# Reading a Binder Interface, Edit by Edit: A Minibinder Against an SMI1/KNR4 Family Protein

The target is an SMI1/KNR4 family protein from Bacillaceae. The surface the binder covers is mixed. An N-terminal loop offers E6, Y7, S8 and P11. A second loop presents D75 and G76, with K81, K82 and Q85 on the helix just beyond. Strand residues E101 and S105 lie near R104, and D126 and Y130 form a further edge. Acidic, basic and aromatic groups thus sit close together. Every structure and every binding outcome described here is computed, not measured.

Target sequence: MNIEFEYSFKPISIQDINAFENKYKCSLPQDYKQFLLVNNGGKTNKRRKFKTSDETKEGNIISSIMLFFPLIDNDGVDLEKKYQQYNLGKIIPKNFFPIGEDPRSNLICMSLDGSDKGSIYHCEMDYFDYLKEGCELEQQHIRLIATSFSKFLNSLYEPHS

The starting binder, a 94-residue minibinder, meets this surface with an N-terminal loop, a central strand (strand 3) and a C-terminal helix (helix 2).

Starting binder sequence: MKKEKKKIYKKEDKRVKKNKIYKKLFKELKKINPKGVVEYYLTEDGDMVAFALIREVKGEKFASSLYVDKEEVNNKEVRKHVLKIARFFVKVVK

Here is the predicted structure of the unmutated complex.
């Protein structure tokens, strides 16, 4: 399924991606690089939902993608700025890079290192105590969405109407 | 053909600007982010209001969008959550 975007941020080049990888000493998955080259982040034309791996008696926990963060944006919402907010503050696992947010400002993160490299997680920040210094996000609030970015995109579905 | 970033808000939507609860939340957010900018607008889908917080530190802009569902804005816990995220943003972006 091809997902239409309402808008994307200013286009980037492969050189922009290479510079990001060099700065953060990381290797972005190829499927995510392809996405960024076609859509430097942005918002889908209809807010898409996804299921997480966690299940309640009412079914899998569901959220939606409000915004995919751009690699670069001069207005302050890019991957680097989100990483600085969350990863350098040690709130989320250090191998996680925030790549998007849901309608309650929870994070969609990609693992960029380790055995789960490429996996996409929902990080539930709803009731996290941001005011208490030194708090780390608990594992019960980190939920697998998909094992790759492509699988994440393919799992997105339109809300019921 | 690639679409570039557009304005995603409607500055002139009178109903959003007249809403007392959004104005109150906006004022609270301005108190939290006094050195920066706070804006609010209706999202493209029309179901949420986004409060954008912007700060500039050493010539670089940092921004956060805090979303509130129009049907949930009267929920005190929803507003409390928005304010918590705003305080976090200001705490770490300095």
């Amino acid at each position: 399924m091809n997902i239409e975007f309402e808008y994307s941020f200013k286009p980037i080049s492969i050189q922009d991606i290479n510079a990001f990888e060099n700065k953060y000493k990381c290797s972005l998955p190829q499927d995510y690089k392809q996405f960024l080259l076609v859509n430097n982040g942005g918002k889908t034309n209809k807010r898409r939902k996804f299921k997480t791996s966690d299940e309640t008696k009412e079914g899998n926990i569901i959220s939606s993608i409000m915004l995919f963060f751009p690699l670069i944006d001069n207005d302050g919402v890019d991957l680097e700025k989100k990483y600085q907010q969350y990863n350098l503050g040690k709130i989320i696992p250090k191998n996680f890079f925030p790549i998007g947010e849901d309608p309650r400002s929870n994070l969609i993160c990609m693992s960029l290192d380790g055995s789960d490299k490429g996996s996409i997680y929902h990080c539930e920040m709803d009731y996290f105590d941001y005011l208490k210094e030194g708090c780390e996000l608990e594992q019960q609030h980190i939920r697998l969405i998909a094992t790759s970015f492509s699988k994440f995109l393919n799992s997105l579905y339109e809300p019921h109407s | 053909m690639k679409k570039e970033k557009k304005k995603i808000y409607k500055k002139e939507d009178k109903r959003v600007k007249k809403n007392k609860i959004y104005k109150k939340l906006f004022k609270e957010l301005k108190k939290i982010n006094p050195k920066g900018v706070v804006e609010y607008y209706l999202t493209e889908d029309g179901d949420m209001v986004a409060f954008a917080l912007i700060r500039e530190v050493k010539g670089e802009k940092f921004a956060s969008s805090l979303y509130v569902d129009k049907e949930e804005v009267n929920n005190k816990e929803v507003r409390k959550h928005v304010l918590k995220i705003a305080r976090f943003f200001v705490k770490v972006v300095k």

Each variant below is built on the baseline, the best design so far, and compared with it.

1. With K5Q+A63V in place, predicted binding falls far below the baseline. In the baseline, binder K5, in the N-terminal loop, packs against target Y7 and pairs backbone to backbone with S8. Binder A63, in strand 3, lies against target G76 and hydrogen-bonds through its backbone to G76 and K82. The variant has no reliably modelled pose, so its new contacts cannot be read. Valine's extra bulk may crowd G76, but the two edits are not separated. The starting design remains the baseline.

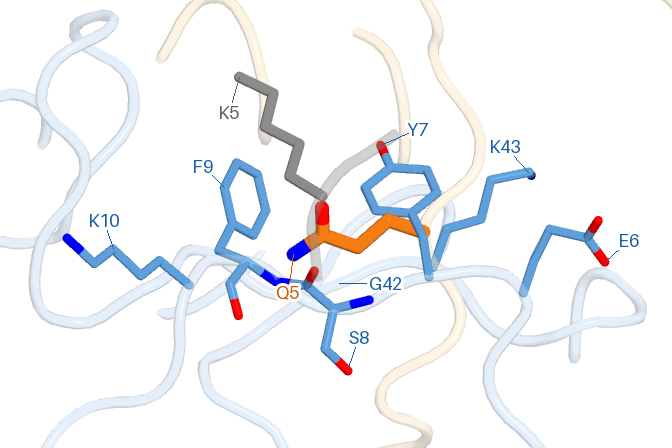
Close-up of K5Q, with the old side chain gray, the new one orange and target residues including Y7 and S8 blue; the variant is laid onto the earlier pose. Each close-up shows one of several predicted models, with close polar atoms joined by dashes; the description keeps to bonds found in a majority of the models.

2. It is the E72Y variant whose binding is assessed here, and that binding is predicted to be far weaker than the baseline's. Binder E72 sits in a loop and forms a salt bridge with target R104. Tyrosine is neutral and cannot replace that charge pairing, a plausible reason for the loss, although the model settles on no dependable pose. The baseline is unchanged.

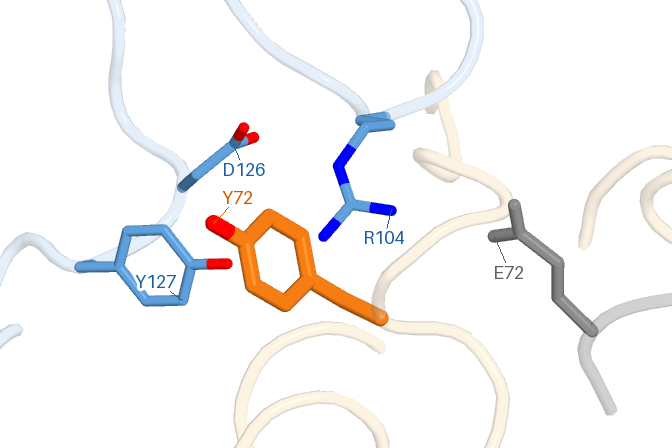
Close-up of E72Y near target R104, D126 and Y127, with the variant laid onto the earlier pose.

3. The I85R+F88L variant is thought to leave this binder better able to bind the target. Both positions are in helix 2. I85 packs on target Y130; in its place, R85 forms a salt bridge with D126, hydrogen-bonds to the backbone of R104 and S105, and reaches N106. F88 packs on target Y86, I91 and Y130, whereas L88 rests on F128. Arginine's positive charge probably suits the acidic D126, but the share owed to each edit is unknown. This variant becomes the baseline.

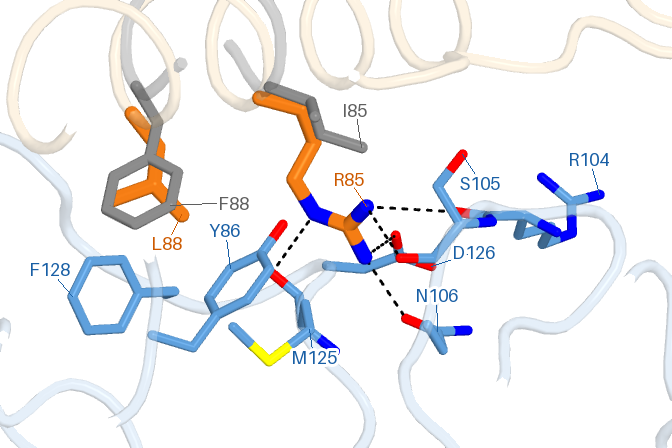
Close-up of I85R and F88L, with target residues including S105, D126 and F128.

4. K91R is predicted to be about neutral for binding. Binder K91, in helix 2, packs on target Y130 and hydrogen-bonds to its backbone, and R91 does both as well. The likely reason is that one long, positively charged side chain stands in for another. Elsewhere, binder K7 loses its salt bridge with target D75 while K6 gains one with D73. The edit is not carried forward.

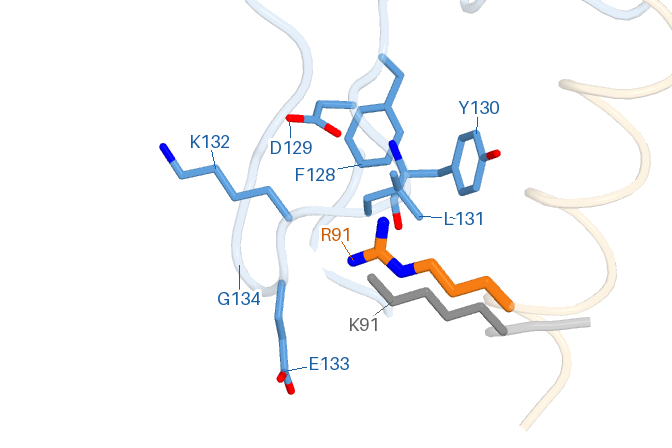
Close-up of K91R beside target Y130 and its neighbors.

5. E44Q+D47Y+L88F renders the binder less potent, by prediction, at binding the target. Q44 still packs on target E6, now without a like charge nearby. Y47 makes only slight contact with target R47, where D47 had formed a salt bridge; losing that charge pairing may contribute. F88 returns to target Y86, I91 and Y130, so regained aromatic contacts do not rescue the trio. No single edit can be blamed, and the baseline stays.

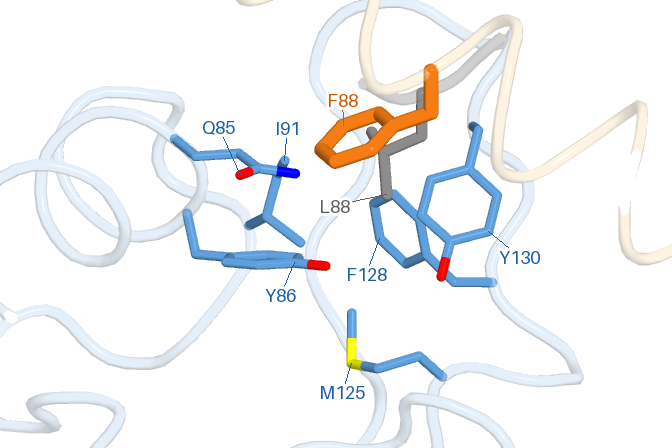
Close-up of L88F among target residues Y86, I91, F128 and Y130.

6. Provided D45E+L66H is present, the binder's hold on the target is expected to stay about the same. Binder D45, in a loop, forms salt bridges with target K43 and R47. E45 keeps both and adds packing on R47, as might be expected when one acid replaces another. Position 66, in strand 3, has only marginal contact with target S105 before and after. The baseline is kept.

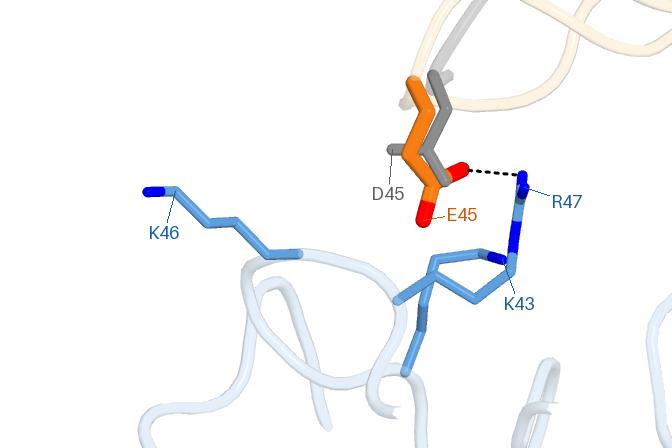
Close-up of D45E with target K43, K46 and R47.

7. With E4L in place, predicted binding falls far below the baseline. Binder E4, in the N-terminal loop, has no lasting contact with the target, while L4 packs on target Y7 and F9. The whole pose shifts: K7 loses its salt bridge with target D75, and D47 gains one with K43. The contacts do not explain so large a drop, since the new leucine does find partners. The baseline stands.

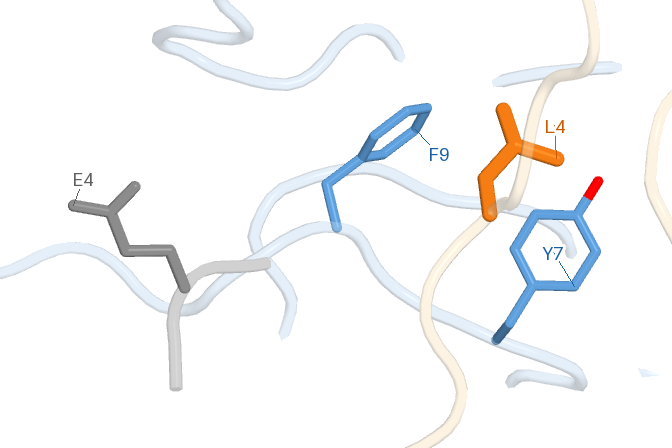
Close-up of E4L with target Y7 and F9, the old binder laid onto the new pose.

8. It is the K5Q+S65L variant whose binding is assessed next, and that binding is predicted to be far weaker than the baseline's. Binder K5 now packs on target E6 and Y7, and its side chain hydrogen-bonds to the backbone of F5. Glutamine lacks the positive charge that suits nearby E6, which may matter. Binder S65, in strand 3, hydrogen-bonds to target S105 through its backbone. No trustworthy pose emerges, and the edits are not separated. The baseline remains.

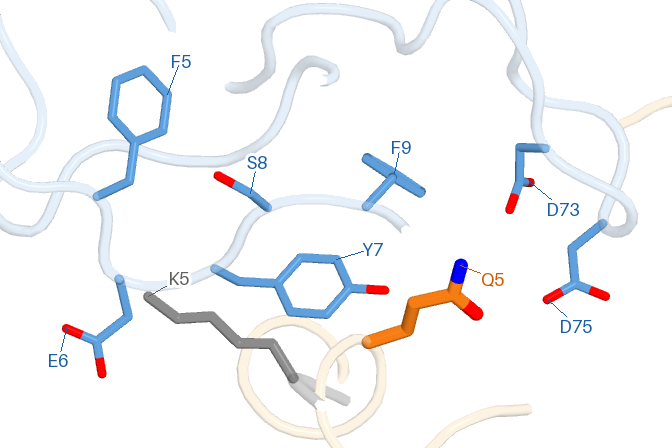
Close-up of K5Q near target F5, E6 and Y7, with the variant laid onto the earlier pose.

9. The A63I variant is thought to leave this binder far less able to bind the target. This edit stands alone, so the predicted loss belongs to it. Binder A63 packs closely on target G76 and uses its backbone to hydrogen-bond with G76 and K82. Isoleucine is much larger, and a lack of room is the likely problem, though the variant's own pose is too uncertain to show it. The baseline is unchanged.

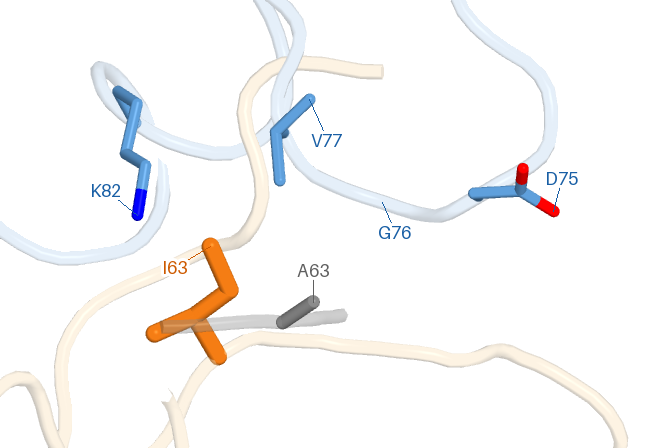
Close-up of A63I near target G76, V77 and K82, with the variant laid onto the earlier pose.

10. K61N+S65L is predicted to be strongly unfavorable for binding. Binder K61, in strand 3, packs on target D75 and forms a salt bridge with it; S65 contributes its backbone bond to S105. Asparagine cannot keep the salt bridge, but without a settled pose the contacts cannot show whether that, the leucine or the pairing is at fault. The baseline stays.

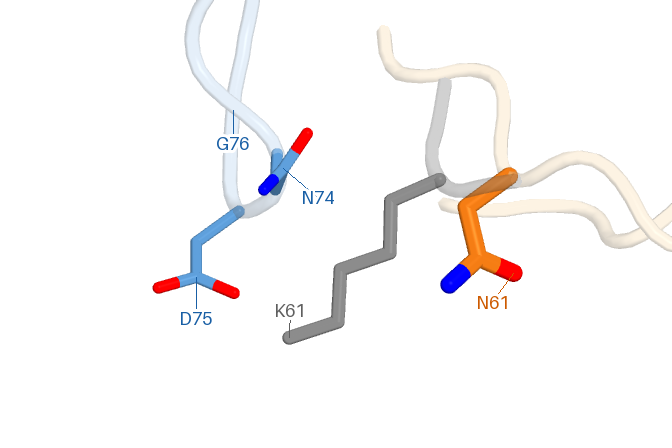
Close-up of K61N with target N74, D75 and G76.

11. E44R+K61Q+A63P renders the binder far less potent, by prediction, at binding the target. R44 would place a positive charge near target E6, and Q61 gives up the charge facing D75. At position 63, proline is poorly suited to the backbone hydrogen bonding that alanine provides along G76 and K82, a likely contributor. The pose is again unreliable and the three effects are entangled. The baseline is retained.

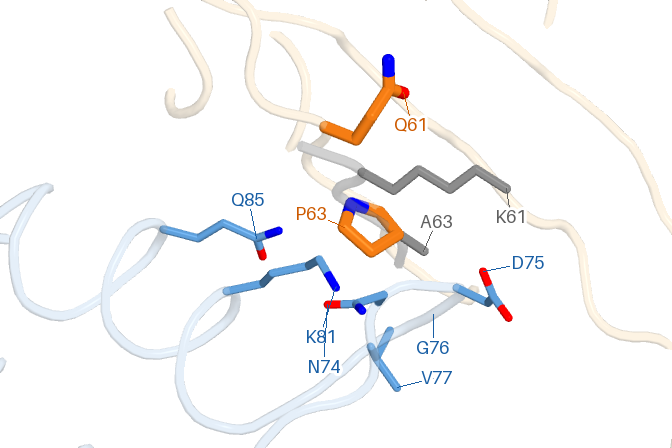
Close-up of A63P and K61Q near target D75, G76 and K81.

12. Provided K2S+K61N+H81R is present, the binder's hold on the target is expected to tighten. S2, like K2 before it, has no steady partner. N61 exchanges the salt bridge with target D75 for a side-chain hydrogen bond to the backbone of N74. In helix 2, H81 only grazes target D126, while R81 packs on both D126 and R104. Arginine's charge may favor D126, despite the like charge of R104. Credit cannot be divided, but all three edits enter the new baseline.

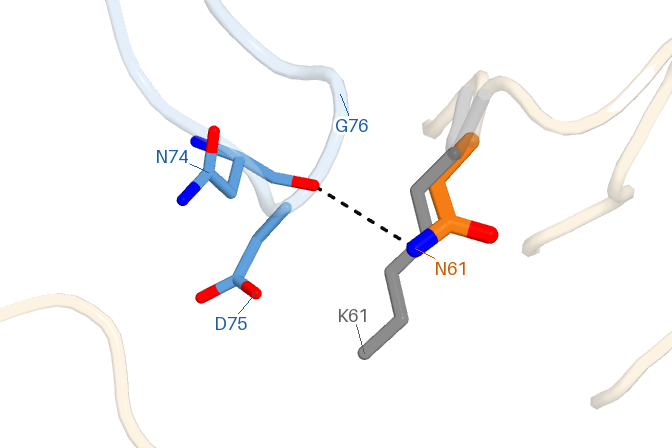
Close-up of K61N with target N74, D75 and G76.

13. With E4L+V92L in place, predicted binding falls far below the baseline. Binder E4 makes only passing contact with target P11, and V92, in helix 2, packs on Q85 and I91. No firm pose is predicted. The result agrees with the earlier loss from E4L alone, but leaves V92L unjudged, and the contacts offer no clear reason. The baseline stays.

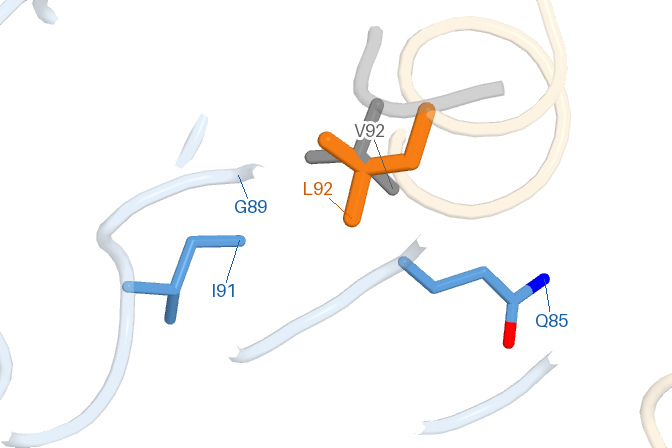
Close-up of V92L beside target Q85, G89 and I91.

14. It is the K3E+E4L+S65L variant whose binding is assessed here, and that binding is predicted to be far weaker than the baseline's. Binder K3 lightly touches target S8, E4 lightly touches P11, and S65 keeps its backbone bond to S105. E4L is again present, in line with its loss alone, but the parts played by K3E and S65L are hidden, and no convincing pose explains the result. The baseline holds.

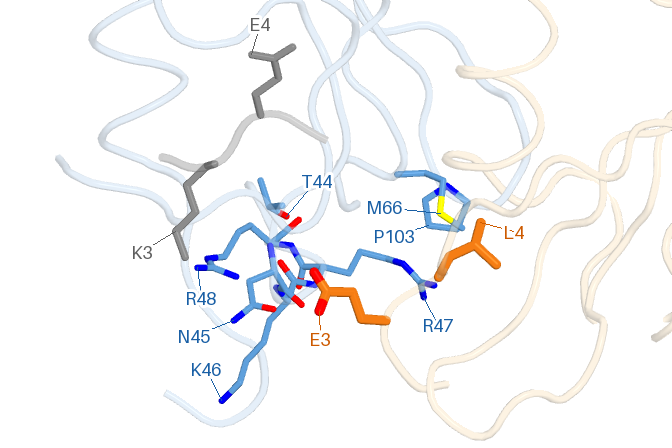
Close-up of E4L and K3E near target residues including R47, M66 and P103, with the variant laid onto the earlier pose.

15. The S65L variant is thought to leave this binder better able to bind the target. L65 keeps the backbone hydrogen bond to target S105 and adds packing on V77; this nonpolar pairing is a likely source of the gain. Binder S2 also comes to rest on target F5 and Y7, and K3 pairs backbone to backbone with S8. Some packing on Q84 and G76 is lost. This variant becomes the baseline.

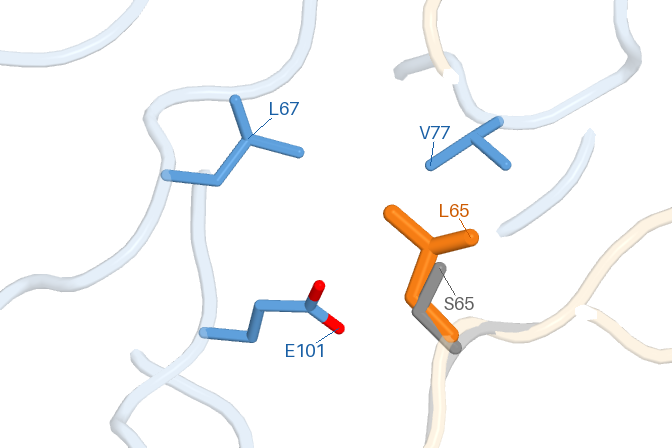
Close-up of S65L with target L67, V77 and E101.

The last variant is the best design overall, predicted to bind far better than the starting one. It carries K2S, K61N, S65L, H81R, I85R and F88L.

Final binder sequence: MSKEKKKIYKKEDKRVKKNKIYKKLFKELKKINPKGVVEYYLTEDGDMVAFALIREVKGENFASLLYVDKEEVNNKEVRKRVLKRARLFVKVVK

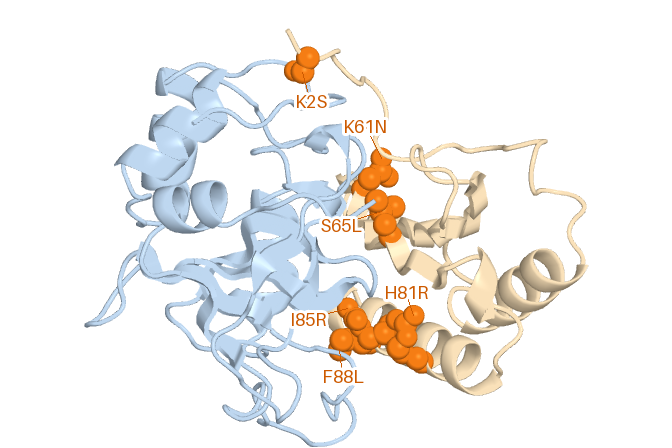
The whole final complex, with the target pale blue, the binder pale orange and side chains that differ from the start as orange spheres.

What does this target want from a binder? In strand 3, the predictions favor a small residue at 63: isoleucine fails alone, and valine and proline fail in company. Next to it, leucine at 65 suits V77. It helps alone in the final background, yet appears in three failed combinations, so context matters. Asparagine at 61 is likewise acceptable in the final design, but its own effect is unproven.

In helix 2, arginine at 85 and 81 suits the region around D126 and R104, though each arrived with other edits. Position 91 accepts either lysine or arginine beside Y130. Leucine at 88 belongs to the better designs, but its advantage over phenylalanine is never isolated.

In the loops, the predictions favor an acid at 72 for R104 and either acid at 45 for K43 and R47. Keeping an acid at 47 and lysine at 5 looks prudent, though neither was tested alone. Leucine at 4 is best avoided: it loses alone and in both combinations, even though it can touch aromatic residues. A new contact, by itself, does not promise better binding.